# Mutating a nanobody against Slr7025

The target is the Slr7025 protein of an unclassified Synechocystis.

Target sequence: MNITFKFNFMSYKHYFSPKHKPEITQAITITEPAIIFRLNKTYSTNLSQQEIYDITRSDWILGHRREKAEYGFAAFKGVVLQVYRIDRWDFSGKVTDVGRQRWFFEGKVATEMQDYINGNISHYFKKGDRSPTKYLNC

Starting nanobody, numbered sequentially like the target: QVQLVESGGGLVQSGDSLRLSCTASGRITENYLMGWYRQAPGKRRELVADIDDDGDTEYADSVKGRFTISRDNTKDTVYLQMNSLKPEDTAVYYCNAFNEDLNDEYWGKGTQVTVSS

All structures and binding changes here are computer predictions, not laboratory measurements.

## E58S/D101Q

Introducing E58S/D101Q is predicted to lower binding sharply. In the starting design, E58 of CDR2 forms a salt bridge with the target's R66, while D101 of CDR3 only grazes the target from D129 to Y135. The mutant has no reliable docking position. Losing the salt bridge is a plausible cause, but the two mutations cannot be judged separately. The starting design remains the running best.

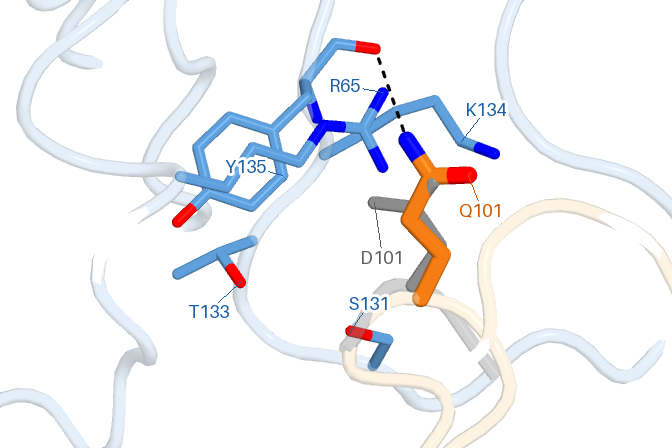
D101Q near the target's S131, K134 and Y135, with the old side chain gray, the new one orange and target residues blue. Each close-up shows one of several predicted models, with close polar atoms joined by dashes; some don't hold up in repeat predictions, and the text doesn't count them.

## D56S

With D56S introduced, predicted affinity holds steady. D56, in CDR2, lies against the target's helical residues H64 and K68 and pairs with the charge of K68. Serine keeps only the H64 contact, and the binder's D52 also loses its salt bridge to K68. These particular charge pairs therefore seem dispensable. With nothing gained, D56 stays.

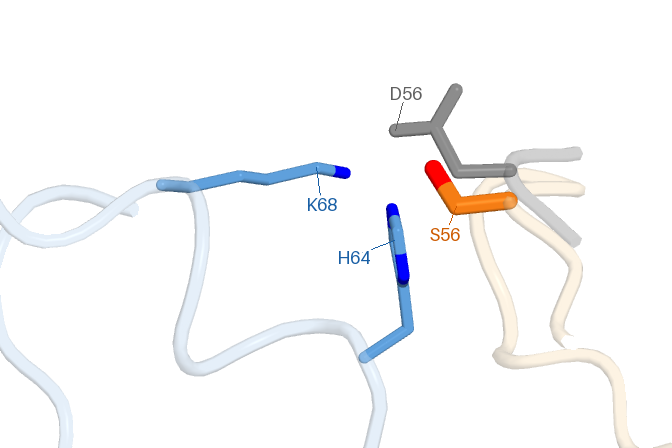
D56S with the target's H64 and K68.

## E100T

Introduce E100T and the prediction shows no real shift in binding. The glutamate, in CDR3, hydrogen-bonds to the target's G63 backbone and to Y135, which it also rests against. Threonine keeps only the main-chain bond to the target's S131. Meanwhile, the binder's L33 settles against the target's G63, and its D101 gains a salt bridge to K134, which may offset the losses. The mutation is not kept.

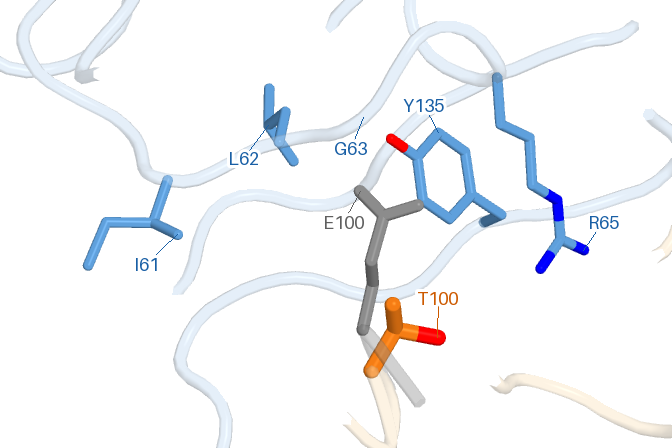
E100T with the target's G63, R65 and Y135.

## N96R

For N96R, the model indicates impaired binding. N96, in CDR3, hydrogen-bonds to R100 in a target loop. Arginine still touches R100 but sets one positive charge beside another. The binder's framework Y37 loses its hydrogen bond to R100, and its F98 comes away from the target's I61 and R100. New contacts between CDR2 and the target's H64 evidently do not make up for this crowding and repulsion. N96 stays.

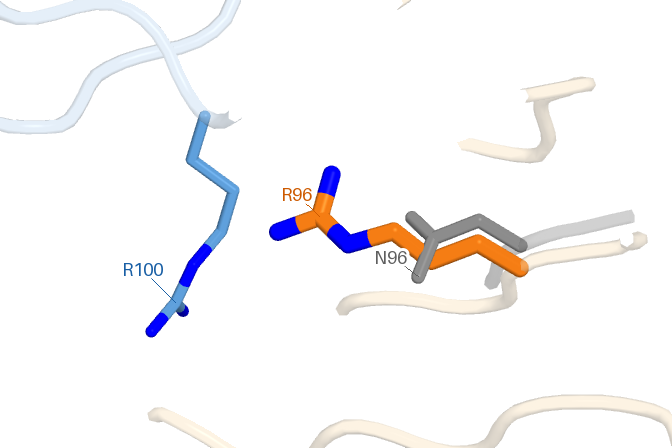
N96R with the target's R100.

## F98S

Predicted engagement of the target wanes steeply with F98S. The binder's F98, in CDR3, lays its ring against the target's I61 and R100. An aromatic ring suits both a hydrocarbon side chain and the flat face of an arginine. Serine is small and polar, and the mutant cannot be placed on the target with confidence, probably because this packing is gone. F98 is retained.

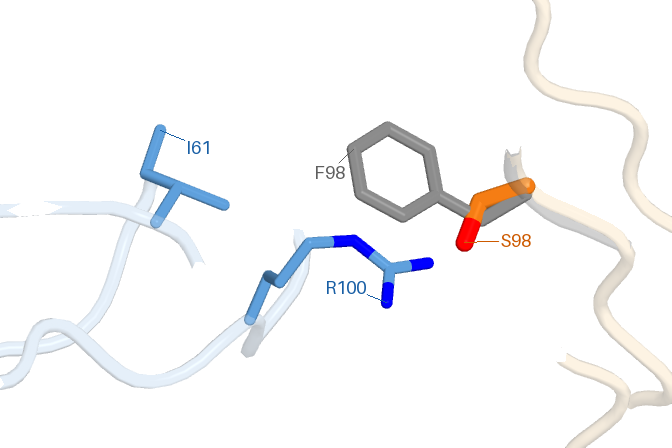
F98S laid onto the earlier design's pose, with the target's I61 and R100.

## F98K

For the F98K variant, we'd expect binding to be much weaker than the running best's. Again, no dependable complex emerges. Lysine has a long hydrocarbon stem, but it lacks the flat ring that covers the target's I61 and R100, and it would bring positive charge toward the arginine. Length alone apparently cannot replace phenylalanine, which stays.

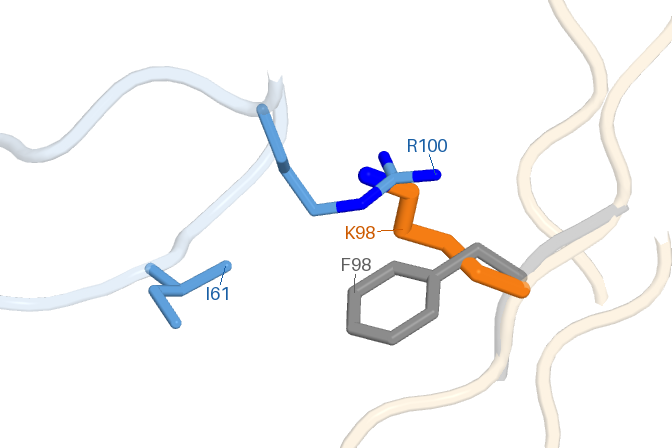
F98K superimposed on the earlier design's pose, beside the target's I61 and R100.

## E105F

Introducing E105F is predicted to lower binding severely. E105, in CDR3, forms a salt bridge with the target's R100. Phenylalanine cannot supply that negative charge, and the mutant's placement becomes uncertain. Although a ring suits R100 from binder position 98, position 105 seems to need an acid: the same arginine asks for different partners on different sides. The starting design is still the running best.

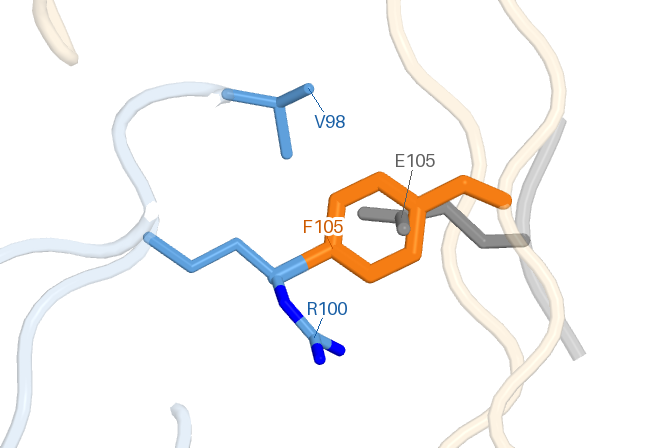
E105F with the target's V98 and R100.

## D52R

With D52R introduced, computed affinity falls a long way. D52, in CDR2, pairs with the target's K68, and arginine leaves no trustworthy bound arrangement. That salt bridge also disappears in D56S at no evident cost, so its loss is an unlikely explanation by itself. More probably, a large positive side chain is unwelcome beside a target helix carrying R65, R66 and K68. The mutation is dropped.

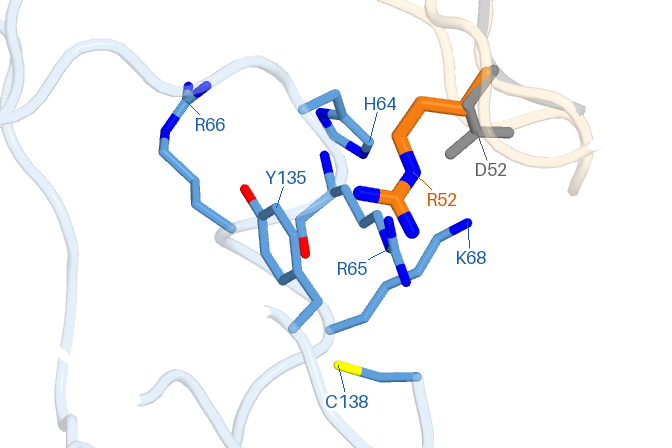
D52R laid onto the earlier design's pose, with target residues including R65, R66 and K68.

## N103Y

Introduce N103Y and what you get is an improvement in predicted binding. The asparagine, in CDR3, sits against the target's loop residues R130 and S131. Tyrosine instead covers S131 and P132, and proline is a good partner for an aromatic ring. Nearby, the binder's D101 gains a backbone-to-backbone hydrogen bond with the target's R130 and a salt bridge with K134.

The binder's D52 loses its bridge to the target's K68, and its E100 stops packing against Y135, but a closer fit along CDR3 appears to outweigh both losses. The N103Y mutant becomes the running best.

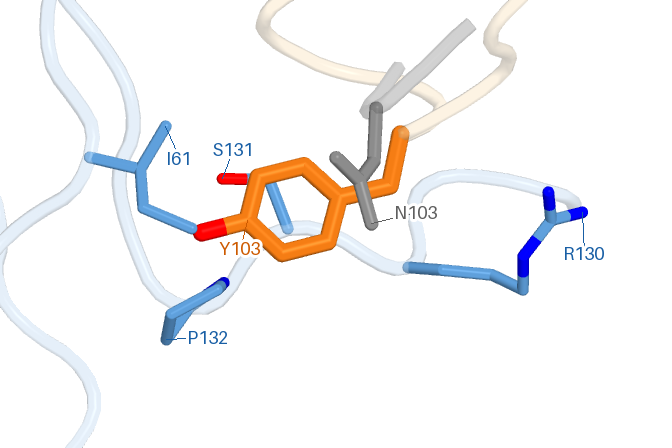
N103Y with the target's R130, S131 and P132.

## D52E/D54S

For D52E/D54S, the model indicates essentially unaltered binding. In the running best, D52 only brushes the target's R65 and K68. The longer glutamate rests against R65 and hydrogen-bonds to the backbone of the target's H64 and R65. Also in CDR2, D54 gives up its salt bridge to K68, and serine finds no lasting contact. Gain and loss may cancel, or both may be small. Neither mutation is carried forward.

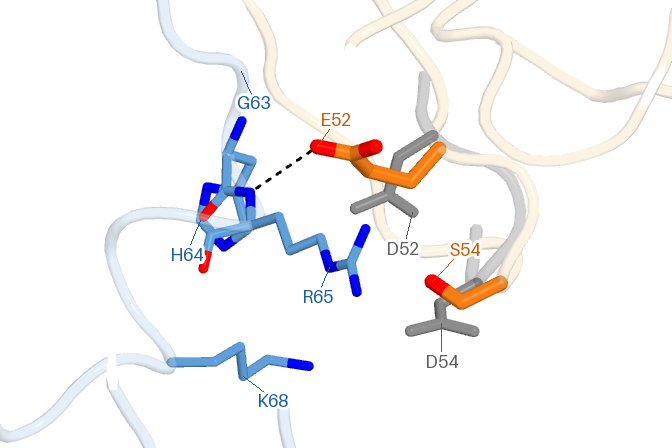
D52E/D54S with the target's H64, R65 and K68.

## L33Y

Predicted engagement of the target drops off markedly with L33Y. L33, in CDR1, makes only glancing contact with the target's G63 and R100. Tyrosine presses against G63, H64 and R65 and hydrogen-bonds to the R65 backbone. CDR2 rearranges too: D52 gains contacts with the target's H64 and K68, and D56 trades packing against H64 for a backbone hydrogen bond.

These contacts do not explain the outcome, which is a reminder that touching more of the target need not mean fitting it better. L33 stays.

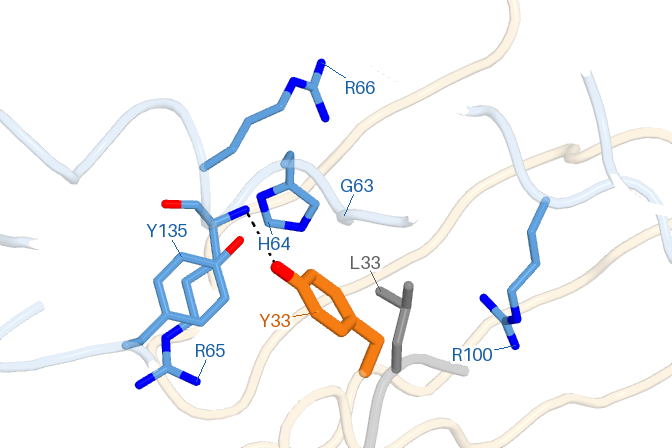
L33Y with the target's G63, H64 and R65.

## E58P

For the E58P variant, we'd expect binding to be far weaker than the running best's. Proline removes the salt bridge to the target's R66, and no convincing complex is found. It also lacks a backbone NH and may distort this end of CDR2. The outcome fits a need for glutamate here, though charge and backbone effects cannot be told apart. E58 is retained.

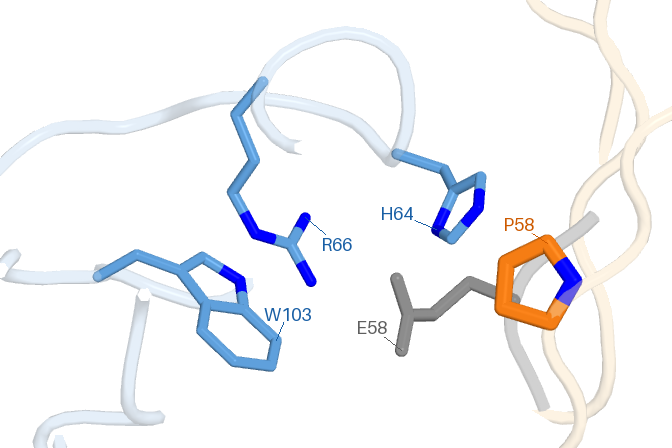
E58P with the target's H64, R66 and W103.

## E58W/F98E

Introducing E58W/F98E is predicted to lower binding drastically, leaving the binder without a well-defined position. Tryptophan removes the acid that pairs with the target's R66, while glutamate removes the ring that lies against its I61 and R100. A negative charge might seem apt near R100, but it cannot offer the same nonpolar surface. Either mutation could account for the decline, and neither is kept.

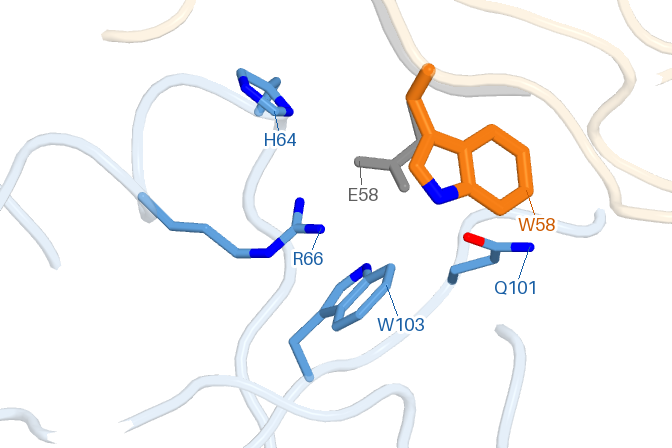
E58W laid onto the earlier design's pose, with the target's H64, R66, Q101 and W103.

## D101W

With D101W introduced, predicted affinity falls steeply. In the running best, the binder's D101 makes backbone-to-backbone hydrogen bonds with the target's R130 and S131 and a salt bridge with K134. The tryptophan mutant yields no reliable complex. Main-chain bonds do not require a particular side chain, but they do require close approach, which the bulky indole may prevent. D101W is discarded.

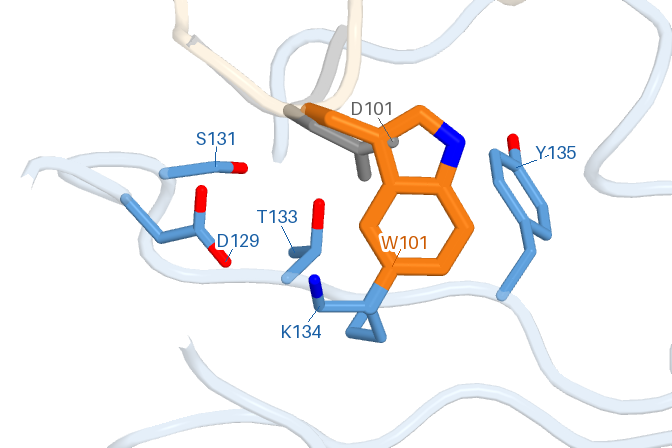
D101W with the target's D129, S131, K134 and Y135.

## L102T

Introduce L102T and the prediction is an improvement in binding. L102, in CDR3, hydrogen-bonds through its backbone to the target's R130. Threonine only skims the target's G128, D129 and R130, so the contacts offer no explanation. Perhaps a smaller, polar side chain suits this polar loop better than leucine does. The new running best carries L102T and N103Y.

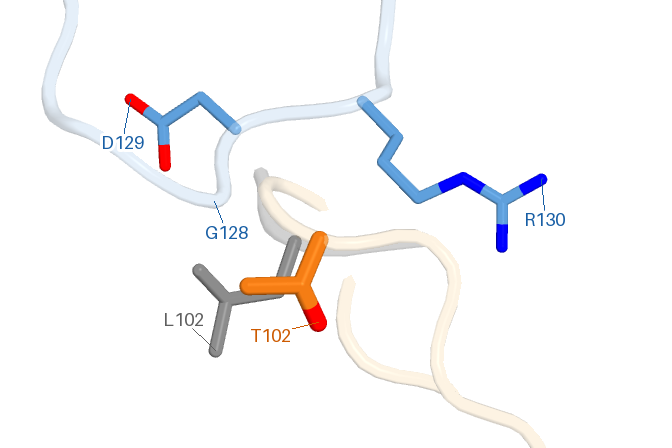
L102T with the target's G128, D129 and R130.

## F98Y

For F98Y, the model indicates badly impaired binding. Tyrosine adds only a hydroxyl, yet the ring loses the target's I61 while staying against R100. Further along CDR3, E100 and D101 lose their main-chain bonds to the target's R130–S131 segment. New contacts from the binder's D52 to the target's K68, and from its E100 to R65 and Y135, do not compensate.

The hydroxyl probably fits poorly and displaces CDR3. Taken with serine and lysine, this suggests that the position needs phenylalanine's shape and nonpolar edge. F98 stays.

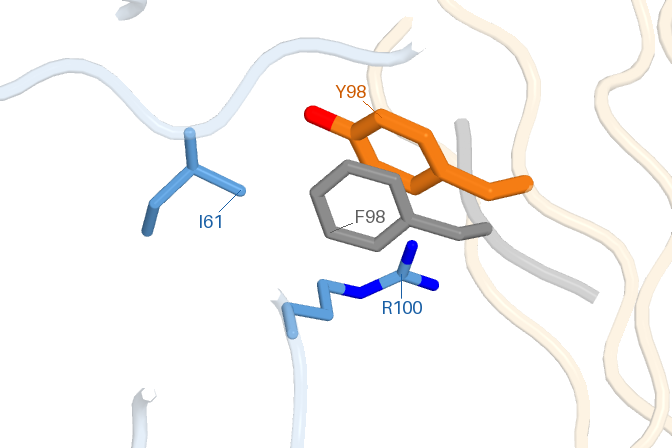
F98Y with the target's I61 and R100.

## D54N/D101Y

Predicted engagement of the target intensifies with D54N/D101Y. In CDR2, position 54 exchanges its salt bridge to the target's K68 for packing against R65 and a hydrogen bond to the C138 backbone. The binder's D52 and D53 both gain salt bridges to R65.

In CDR3, D101 pairs with the target's K134 but also sits near the like-charged D129. Tyrosine removes that repulsion, keeps the main-chain bonds to R130 and S131, lies against K134 and hydrogen-bonds to the Y135 backbone. The binder's Y103 also gains a hydrogen bond to the target's S131. Tyrosine may fit where the larger tryptophan does not, although D54N differs between those mutants too. Neither mutation can be credited alone, and both are kept.

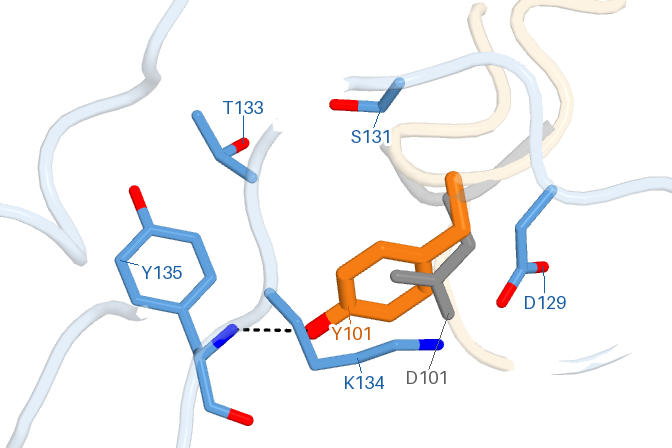
D101Y with the target's D129, S131, K134 and Y135.

## What the target wants from a binder

The best design overall carries D54N/D101Y/L102T/N103Y. It is predicted to bind far better than the starting nanobody, with a confidently modelled interface.

Its sequence: QVQLVESGGGLVQSGDSLRLSCTASGRITENYLMGWYRQAPGKRRELVADIDDNGDTEYADSVKGRFTISRDNTKDTVYLQMNSLKPEDTAVYYCNAFNEYTYDEYWGKGTQVTVSS

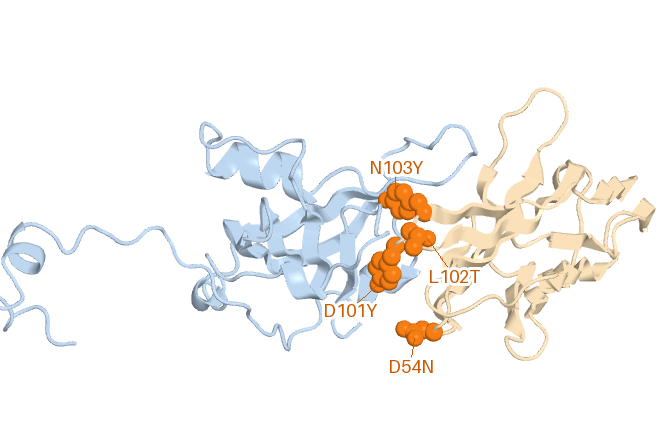
The whole final complex, with the target pale blue, the binder pale orange and the side chains that differ from the start as orange spheres.

Around the target's R100, the predictions favor keeping the binder's original partners: phenylalanine at 98, which also reaches the target's I61, a neutral hydrogen-bonding asparagine at 96, and glutamate at 105. The framework's Y37, L47 and W107 contact the same target loop, though their importance is untested.

At the target's basic helix, they favor acidic or neutral polar side chains in CDR2. Binder position 58 appears to need its glutamate, which in the final design pairs with the target's R66, hydrogen-bonds to H64 and rests against W103. Individual salt bridges to the target's K68 look more expendable.

Along the target's R130 to Y135, they favor a CDR3 that keeps its main-chain hydrogen bonds, with tyrosine at 103, threonine at 102 and, at least alongside N54, tyrosine at 101. The predictions argue against arginine at binder positions 52 and 96, tyrosine at 33, tryptophan at 101, removing the acids at 58 and 105, and even adding a hydroxyl to the binder's F98.